Substitutions in a minibinder against an ASCH protein

The target was the ASCH protein from the Streptococcus anginosus group.

Target sequence, possibly a single domain: MNLIELSGKYPRAEVWAHPDEFPNLYDLTLRGVKQATSSWFEEYEKDKESLPKVGEVSIMLDRMENPSRALVMVTKEVLVRPFHQVTAEEAFLEGEGNRSLRDWQTIFGDYWRKTLPEEGLEF

Starting 66-residue minibinder: MSSRIRPSSLELDPDDDGGLDVSLIIDEDDDIEEAARILAIVREVLEANGYPVKRQQLIIRRSSLN

Predicted structure:
Amino acid sequence: MNLIELSGKYPRAEVWAHPDEFPNLYDLTLRGVKQATSSWFEEYEKDKESLPKVGEVSIMLDRMENPSRALVMVTKEVLVRPFHQVTAEEAFLEGEGNRSLRDWQTIFGDYWRKTLPEEGLEF
Amino acid sequence: MSSRIRPSSLELDPDDDGGLDVSLIIDEDDDIEEAARILAIVREVLEANGYPVKRQQLIIRRSSLN
Repeated sequence: MNLIELSGKYPRAEVWAHPDEFPNLYDLTLRGVKQATSSWFEEYEKDKESLPKVGEVSIMLDRMENPSRALVMVTKEVLVRPFHQVTAEEAFLEGEGNRSLRDWQTIFGDYWRKTLPEEGLEF
Repeated sequence: MSSRIRPSSLELDPDDDGGLDVSLIIDEDDDIEEAARILAIVREVLEANGYPVKRQQLIIRRSSLN
């Protein structure tokens, strides 16, 4: 299904960026190394937001402050699972660090241990 | 990294001529000049991917207090 057909089905889209503290994530995505991104499920519930749906379009900016480039993103898959059940294949698609499951767990575990309490959530 | 920063809502409405009508929706206290730059970037990437943008507009909504 092309973008015209997808927008007819899902006309609302999001314009977003990764935090500017992680400027390499845009380029990893552009190069095809990063093909997935993970978010904490309870944040959707707290903010009263629905999960992304397969086929939804978004525009990912290269940065939040003073952006200059963007990518068109189409959601191909949505998976919800406990932290400890993320697979090596999923970590590899996330494309961060050395792309191993162990490194994924370190990066995202450290990140969520820090950030979730700031939102009143627990890791 | 997994966190997203929510900037703005975008509406993409297909027209009958194989293009898109694009609306960027912002709150009344958002920076209008920055929003206009973001809208231009959105149009550019859509056209680079073969989707002509026939119309674009910036829509300002009164923000809710929730």

All structures and outcomes here were computed, so any effect on binding is a prediction that no experiment has checked.

Trial 1 made Ser8Val in a binder loop, where the serine had only grazed the target's Glu14 and Val15. The variant ranked worse than the starting design, which remained the baseline. It could not be placed on the target with confidence. Valine branches close to the backbone and may have restricted the shape of the loop.

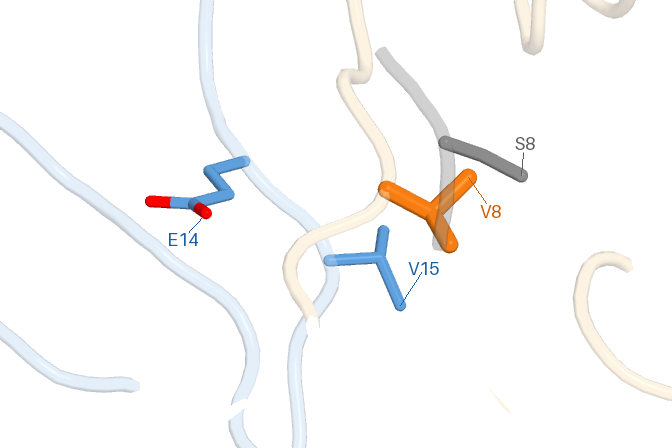
Ser8Val overlaid on the earlier pose near target Glu14 and Val15, with the old side chain gray, the new one orange and target residues blue. Throughout, dashed lines are the polar contacts of just the one model drawn; only those that persist from model to model count as bonds in the text.

Trial 2, Leu20Trp, changed a residue in the binder's second strand that rested against the target's Leu3 and Ile4. It ranked far worse, and no reliable pose emerged. Tryptophan kept the position hydrophobic, but its rigid double ring probably did not fit where leucine had.

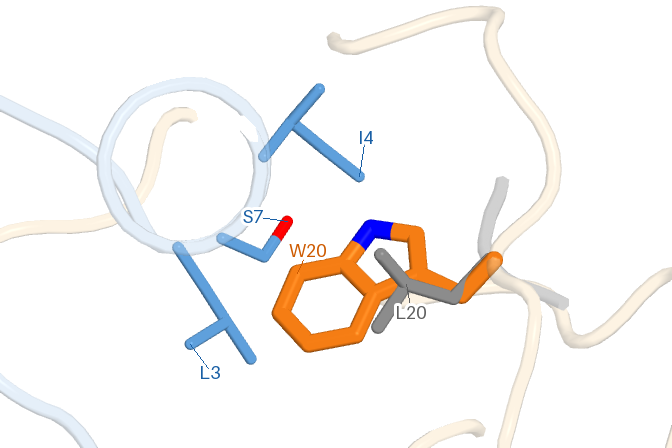
Leu20Trp overlaid on the earlier pose, beside target Leu3, Ile4 and Ser7.

In trial 3, Ile38Tyr replaced a side chain on the binder's first helix that touched the target's Leu61. The result ranked far worse than the baseline, with an uncertain placement. A bulky ring ending in a hydroxyl may have been hard to accommodate at this aliphatic contact.

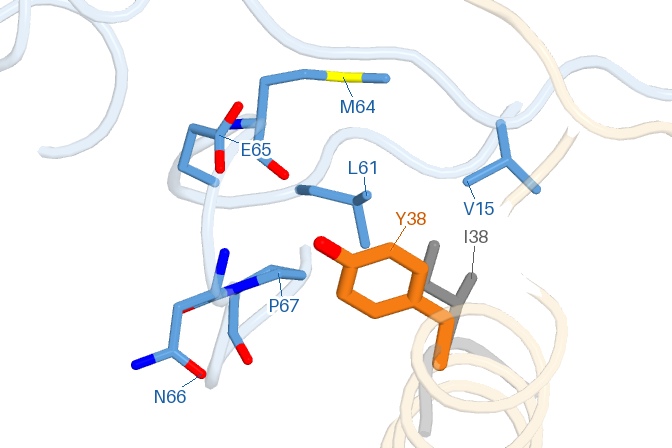
Ile38Tyr on the earlier pose, with target residues including Val15, Leu61, Met64 and Pro67.

Trial 4 introduced Pro14Met in the binder's first strand, where proline lay against Ile4, Ser7 and Gly8 of a target helix. This ranked far worse. No dependable complex was modeled, but proline's compact ring may have both fixed the backbone and fitted closely against the helix in a way that flexible methionine could not.

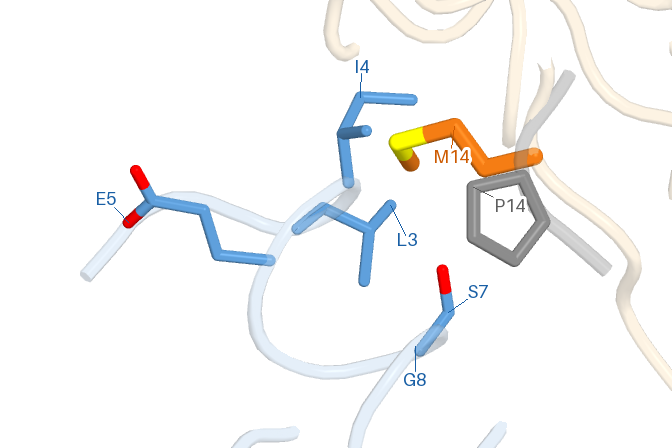
Pro14Met on the earlier pose, near target Ile4, Ser7 and Gly8.

Trial 5 was Arg6Asn, at a binder loop position that only brushed the target's Glu14. The design ranked far worse and lacked a trustworthy pose. So faint a contact did not explain the size of the drop, although losing a positive charge near an acidic residue may have contributed.

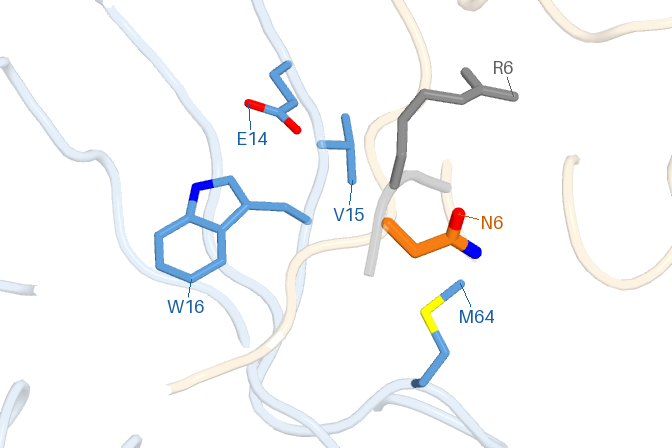
Arg6Asn laid onto the earlier pose, with target Glu14, Val15, Trp16 and Met64.

Trial 6 tested Ser2Asn near the binder's N-terminus, where serine touched the target's Ser38 and hydrogen-bonded to its backbone. The ranking was essentially unchanged, and the substitution was not kept. Asparagine lay against the target's Tyr111 instead, suggesting that one small contact had been traded for another of similar value.

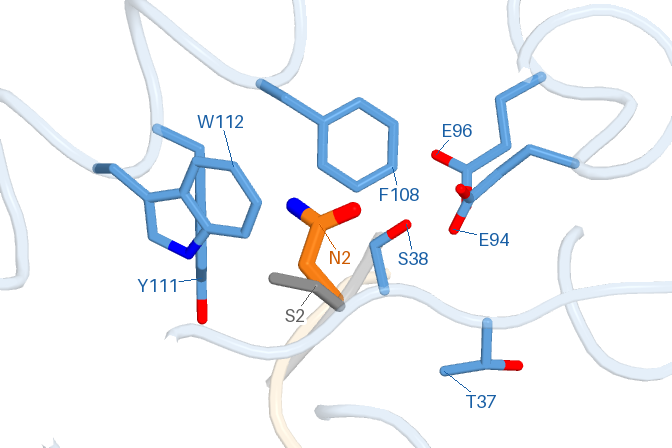
Ser2Asn among target residues including Ser38, Glu96 and Tyr111.

In trial 7, Arg4Thr replaced a binder loop arginine that formed a salt bridge with the target's Glu14. It ranked far worse, and the binder's position became uncertain. Short, neutral threonine could not supply that charge pair, which was the likely cause.

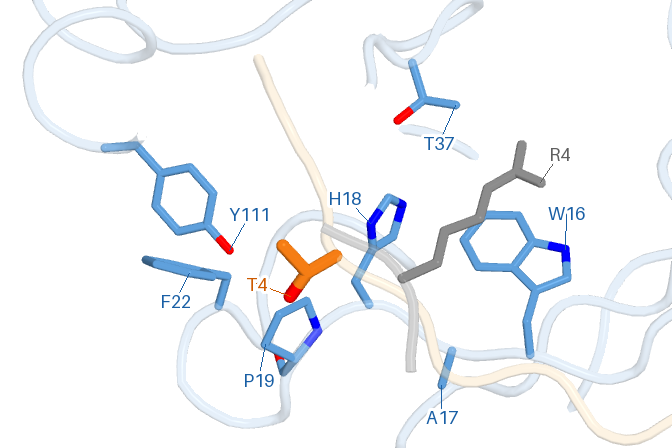
Arg4Thr on the earlier pose, with target residues including Trp16, His18 and Pro19.

Trial 8 returned to the binder's first strand with Pro14Tyr, replacing the proline that met the target's Ile4, Ser7 and Gly8. The variant ranked worse and had no reliable placement. Tyrosine cost less than the smaller methionine had, so size alone seemed a poor explanation. Both had removed proline's backbone constraint.

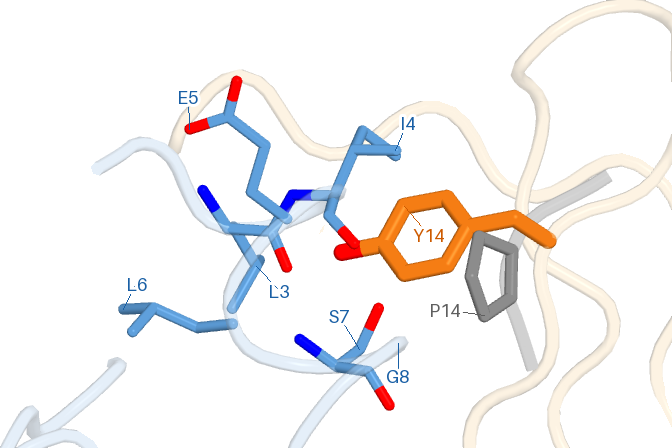
Pro14Tyr overlaid on the earlier pose, along target Leu3 through Gly8.

Trial 9 made Ser2Glu, at the binder loop serine that hydrogen-bonded to the backbone of the target's Ser38. This ranked far worse, with no convincing pose. Asparagine had given up the same bond without penalty, so the negative charge was the more likely problem, perhaps through repulsion from the target's nearby Glu96.

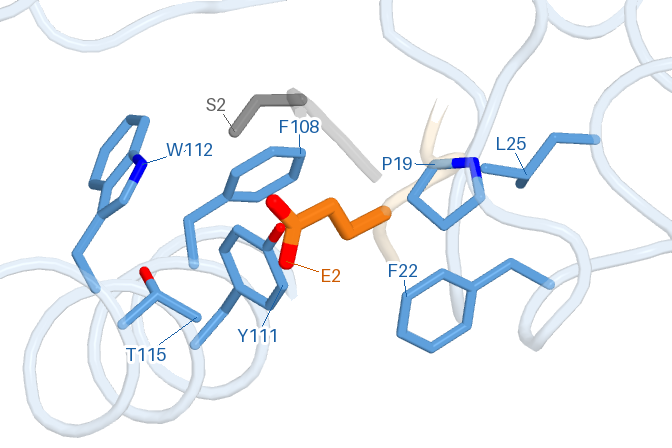
Ser2Glu on the earlier pose, with target residues including Phe22, Phe108 and Tyr111.

Trial 10, Ser3Arg, changed a binder loop serine that rested on the target's Pro19. It ranked better and became the baseline. Arg3 made a backbone hydrogen bond to the target's His18 and lay against Phe22 and Tyr111. Elsewhere, binder Arg6 gained a salt bridge with target Glu49, while binder Met1 lost its backbone hydrogen bond to His18. Arginine's long chain and flat, charged tip suit aromatic neighbors, which may explain the gain together with the loop's other new contacts.

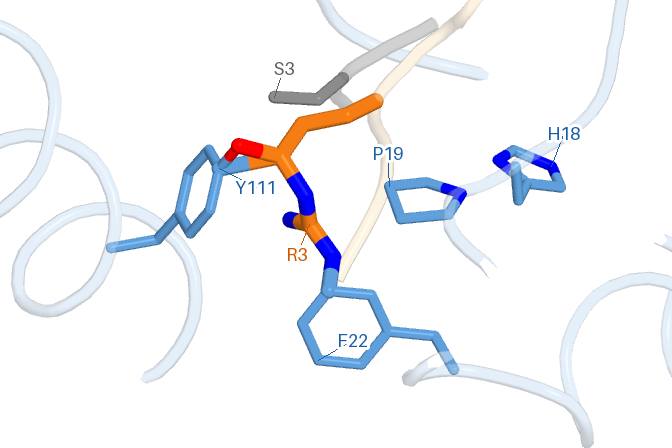
Ser3Arg with target His18, Pro19, Phe22 and Tyr111.

Trial 11 shortened an acidic side chain in the binder's first strand with Glu11Asp, where glutamate had made only a glancing contact with the target's Pro11. It ranked about level with the baseline and was not carried forward. Aspartate grazed the target's Pro11 and Arg12. With the charge preserved and the contacts marginal, side-chain length apparently mattered little.

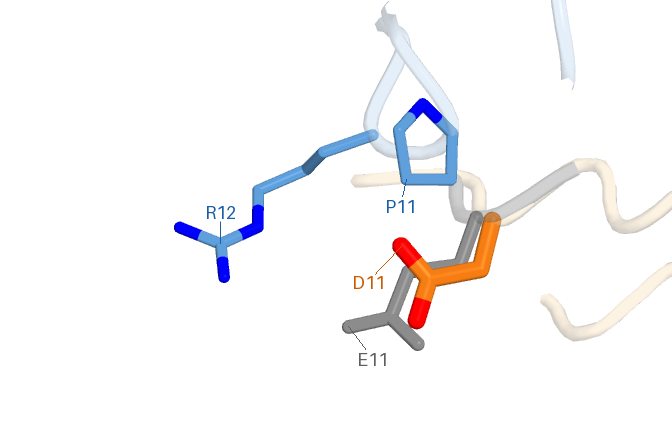
Glu11Asp beside target Pro11 and Arg12.

In trial 12, Leu20Gln replaced the binder's second-strand leucine, which in this baseline touched the target's Ile4. The design ranked far worse and could not be positioned reliably. Glutamine is close to leucine in size but polar. Taken with the tryptophan result, this suggested that the site needed both hydrophobicity and moderate size.

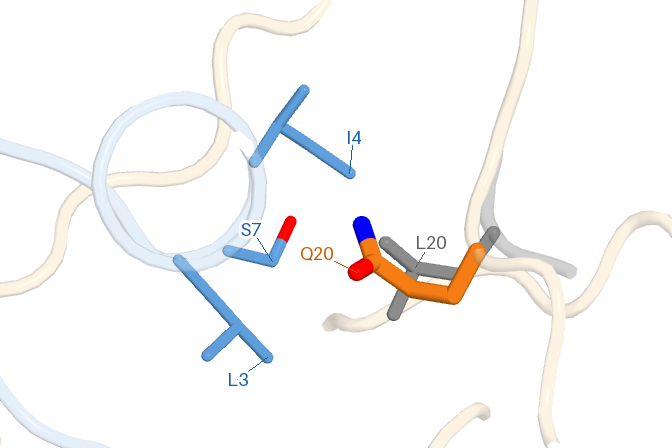
Leu20Gln laid onto the earlier pose, near target Leu3, Ile4 and Ser7.

Trial 13 made Ser8Phe in the binder loop, where serine now shared a backbone-to-backbone hydrogen bond with the target's Val15. The variant ranked better, and Phe8 joined Arg3 in the baseline. The phenylalanine itself only skimmed Val15. Binder Met1 gained a backbone hydrogen bond to target Tyr111, and binder Leu46 and Asn49 came against target Ile59 and Val72, respectively, while binder Pro7 lost contact with target Trp16. The benefit may therefore have been indirect. Valine's earlier result could reflect its branching near the backbone, though it had also been tested without Arg3.

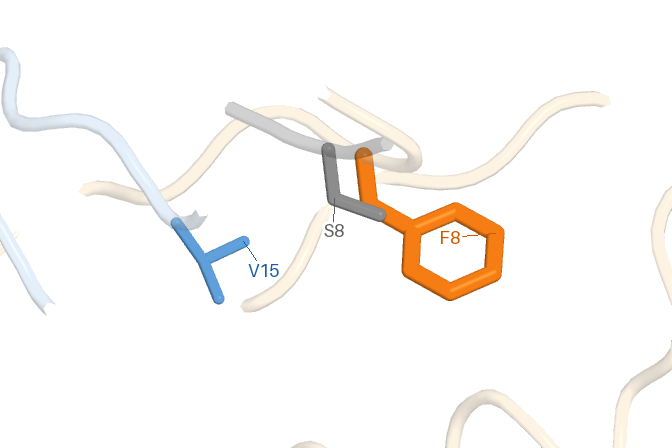
Ser8Phe beside target Val15.

Trial 14 introduced Ile41Gln on the binder's first helix, where isoleucine lay against Pro67 and Ser68 in a target loop. It ranked worse. The binder took a different pose, with Gln41 touching the target's Val57 and hydrogen-bonding to the backbone of Gly55. The nonpolar side chain had probably helped seat the helix, and the new bond did not appear to compensate.

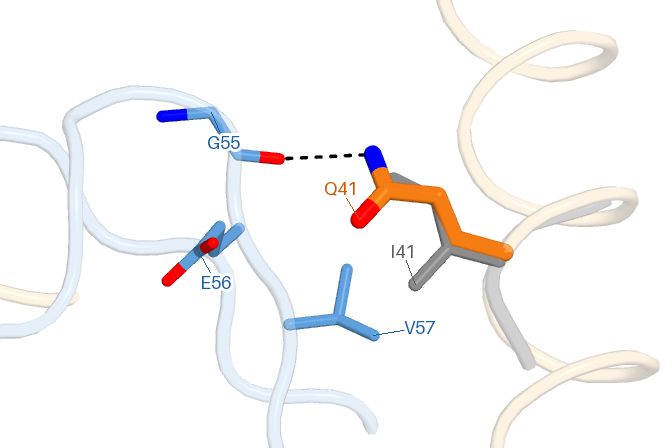
Ile41Gln with the old binder laid onto the new pose, near target Gly55, Glu56 and Val57.

Trial 15 was Ile38Phe, at the binder helix position that now contacted the target's Leu61 and Pro67. It ranked far worse than the baseline. The pose shifted, and Phe38 met the target's Val57, Val72 and Val74. Binder Met1 lost its hydrogen bond to target Tyr111, and binder Pro14 and Ile41 parted from target Ser7 and Ser68, respectively. Since phenylalanine and tyrosine both fared badly, the ring's bulk and shape seemed a likelier cause than tyrosine's hydroxyl.

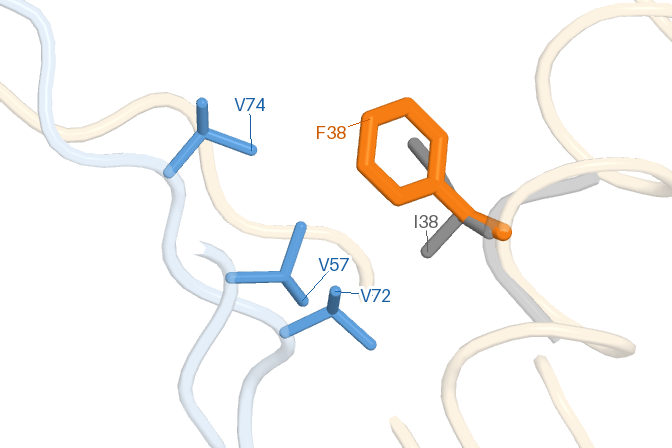
Ile38Phe with the old binder overlaid on the new pose, beside target Val57, Val72 and Val74.

In trial 16, Val42Lys replaced a valine on the binder's first helix that sat against the target's Ile59. The variant ranked far worse, and no dependable pose was found. Lysine probably brought a long, charged side chain into a nonpolar contact, where shedding water would be costly.

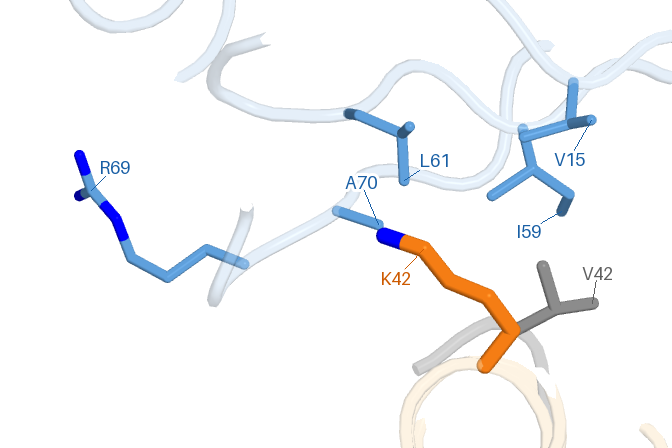
Val42Lys on the earlier pose, with target residues including Ile59, Leu61 and Ala70.

Trial 17 tested Arg4Val in the binder loop, where arginine formed its salt bridge with the target's Glu14 and also lay against Trp16. This ranked far worse. In a different pose, Val4 touched the target's Met73 and Val74 and made a backbone-to-backbone hydrogen bond with Gln35. Neither polar threonine nor nonpolar valine had stood in for arginine, suggesting that its charge and reach helped anchor the loop.

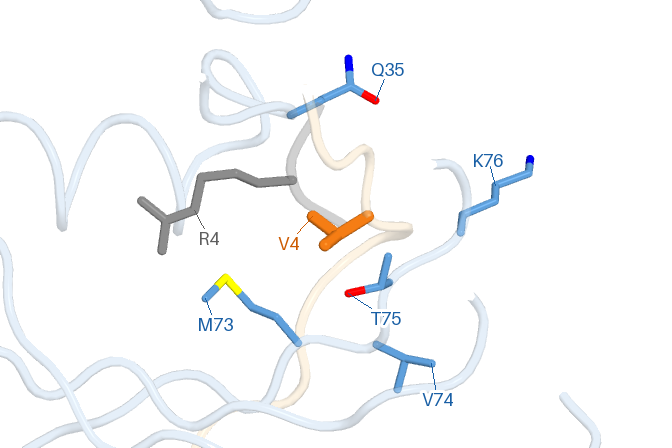
Arg4Val with the old binder laid onto the new pose, near target Gln35, Met73 and Val74.

Trial 18 lengthened an acidic side chain in the binder's first strand with Asp13Glu, where aspartate had no consistent contact with the target. It ranked better and became the baseline. Glu13 only brushed the target's Ser7 and Pro11. Binder Leu12 gained a contact with target Val57, and binder Ile38 one with target Val15, while binder Ile41, Leu46 and Asn49 lost theirs with target Ser68, Ile59 and Val72, respectively. A small resettling of the interface may have helped, but these mixed changes gave no clear explanation.

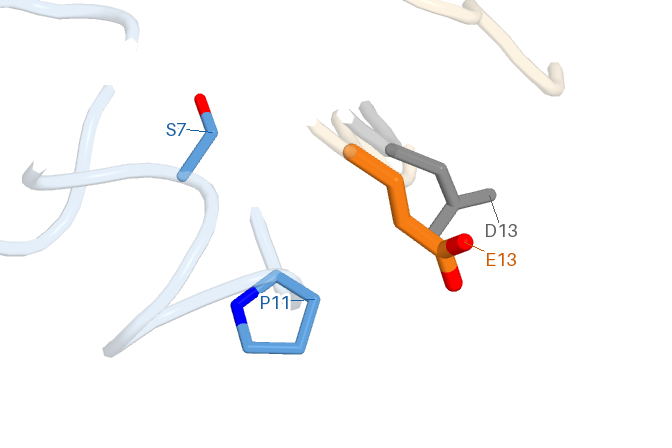
Asp13Glu beside target Ser7 and Pro11.

The best design overall carried Ser3Arg, Ser8Phe and Asp13Glu. It ranked far better than the starting design, and its interface was predicted with confidence.

Final sequence: MSRRIRPFSLELEPDDDGGLDVSLIIDEDDDIEEAARILAIVREVLEANGYPVKRQQLIIRRSSLN

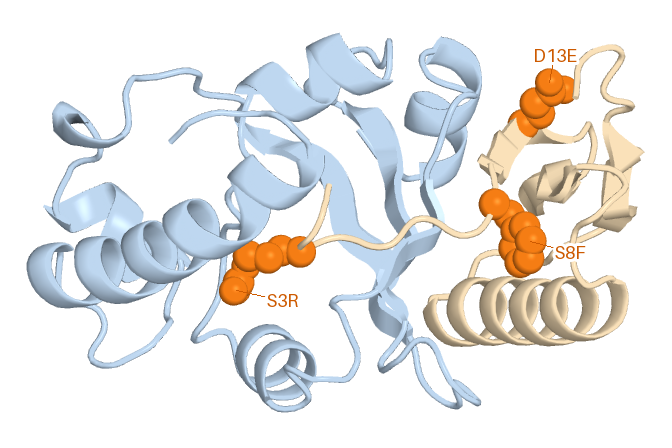
The whole final complex, with the target pale blue, the binder pale orange and the side chains that differ from the start as orange spheres.

The predictions favored a binder with long, positively charged side chains in its N-terminal loop, facing acidic and aromatic target residues. In the final model, binder Arg3 formed a salt bridge with target Glu96, lay against Phe108 and Tyr111, and kept its backbone hydrogen bond to His18. Binder Arg4 paired with target Glu14 and rested on Trp16, while binder Arg6 paired with target Glu14 and Glu49. Backbone hydrogen bonds joined binder Ile5, Leu10 and Leu12 to target Ala17, Ala13 and Pro11, respectively, although those three positions were never varied.

Beyond that stretch, the models favored compact nonpolar side chains on the binder: proline at position 14 against target Ser7 and Gly8, leucine at 20 against Ile4, isoleucine at 38 against Val15 and Leu61, isoleucine at 41 against Pro67, and valine at 42 against Ile59. Two untested binder residues extended this surface, Val45 on target Ile59, Ala70, Leu71 and Val72, and Tyr51 on target Leu3 and Ile4. At the lightly contacting binder positions 8 and 13, phenylalanine and glutamate were preferred, possibly for their effects on other contacts.

The predictions argued against short, neutral replacements for binder Arg4 or Arg6, glutamate at position 2, valine at 8, and methionine or tyrosine in place of Pro14. On the binder's nonpolar face, they disfavored aromatic rings at 20 and 38, and polar or charged side chains at 20, 41 and 42.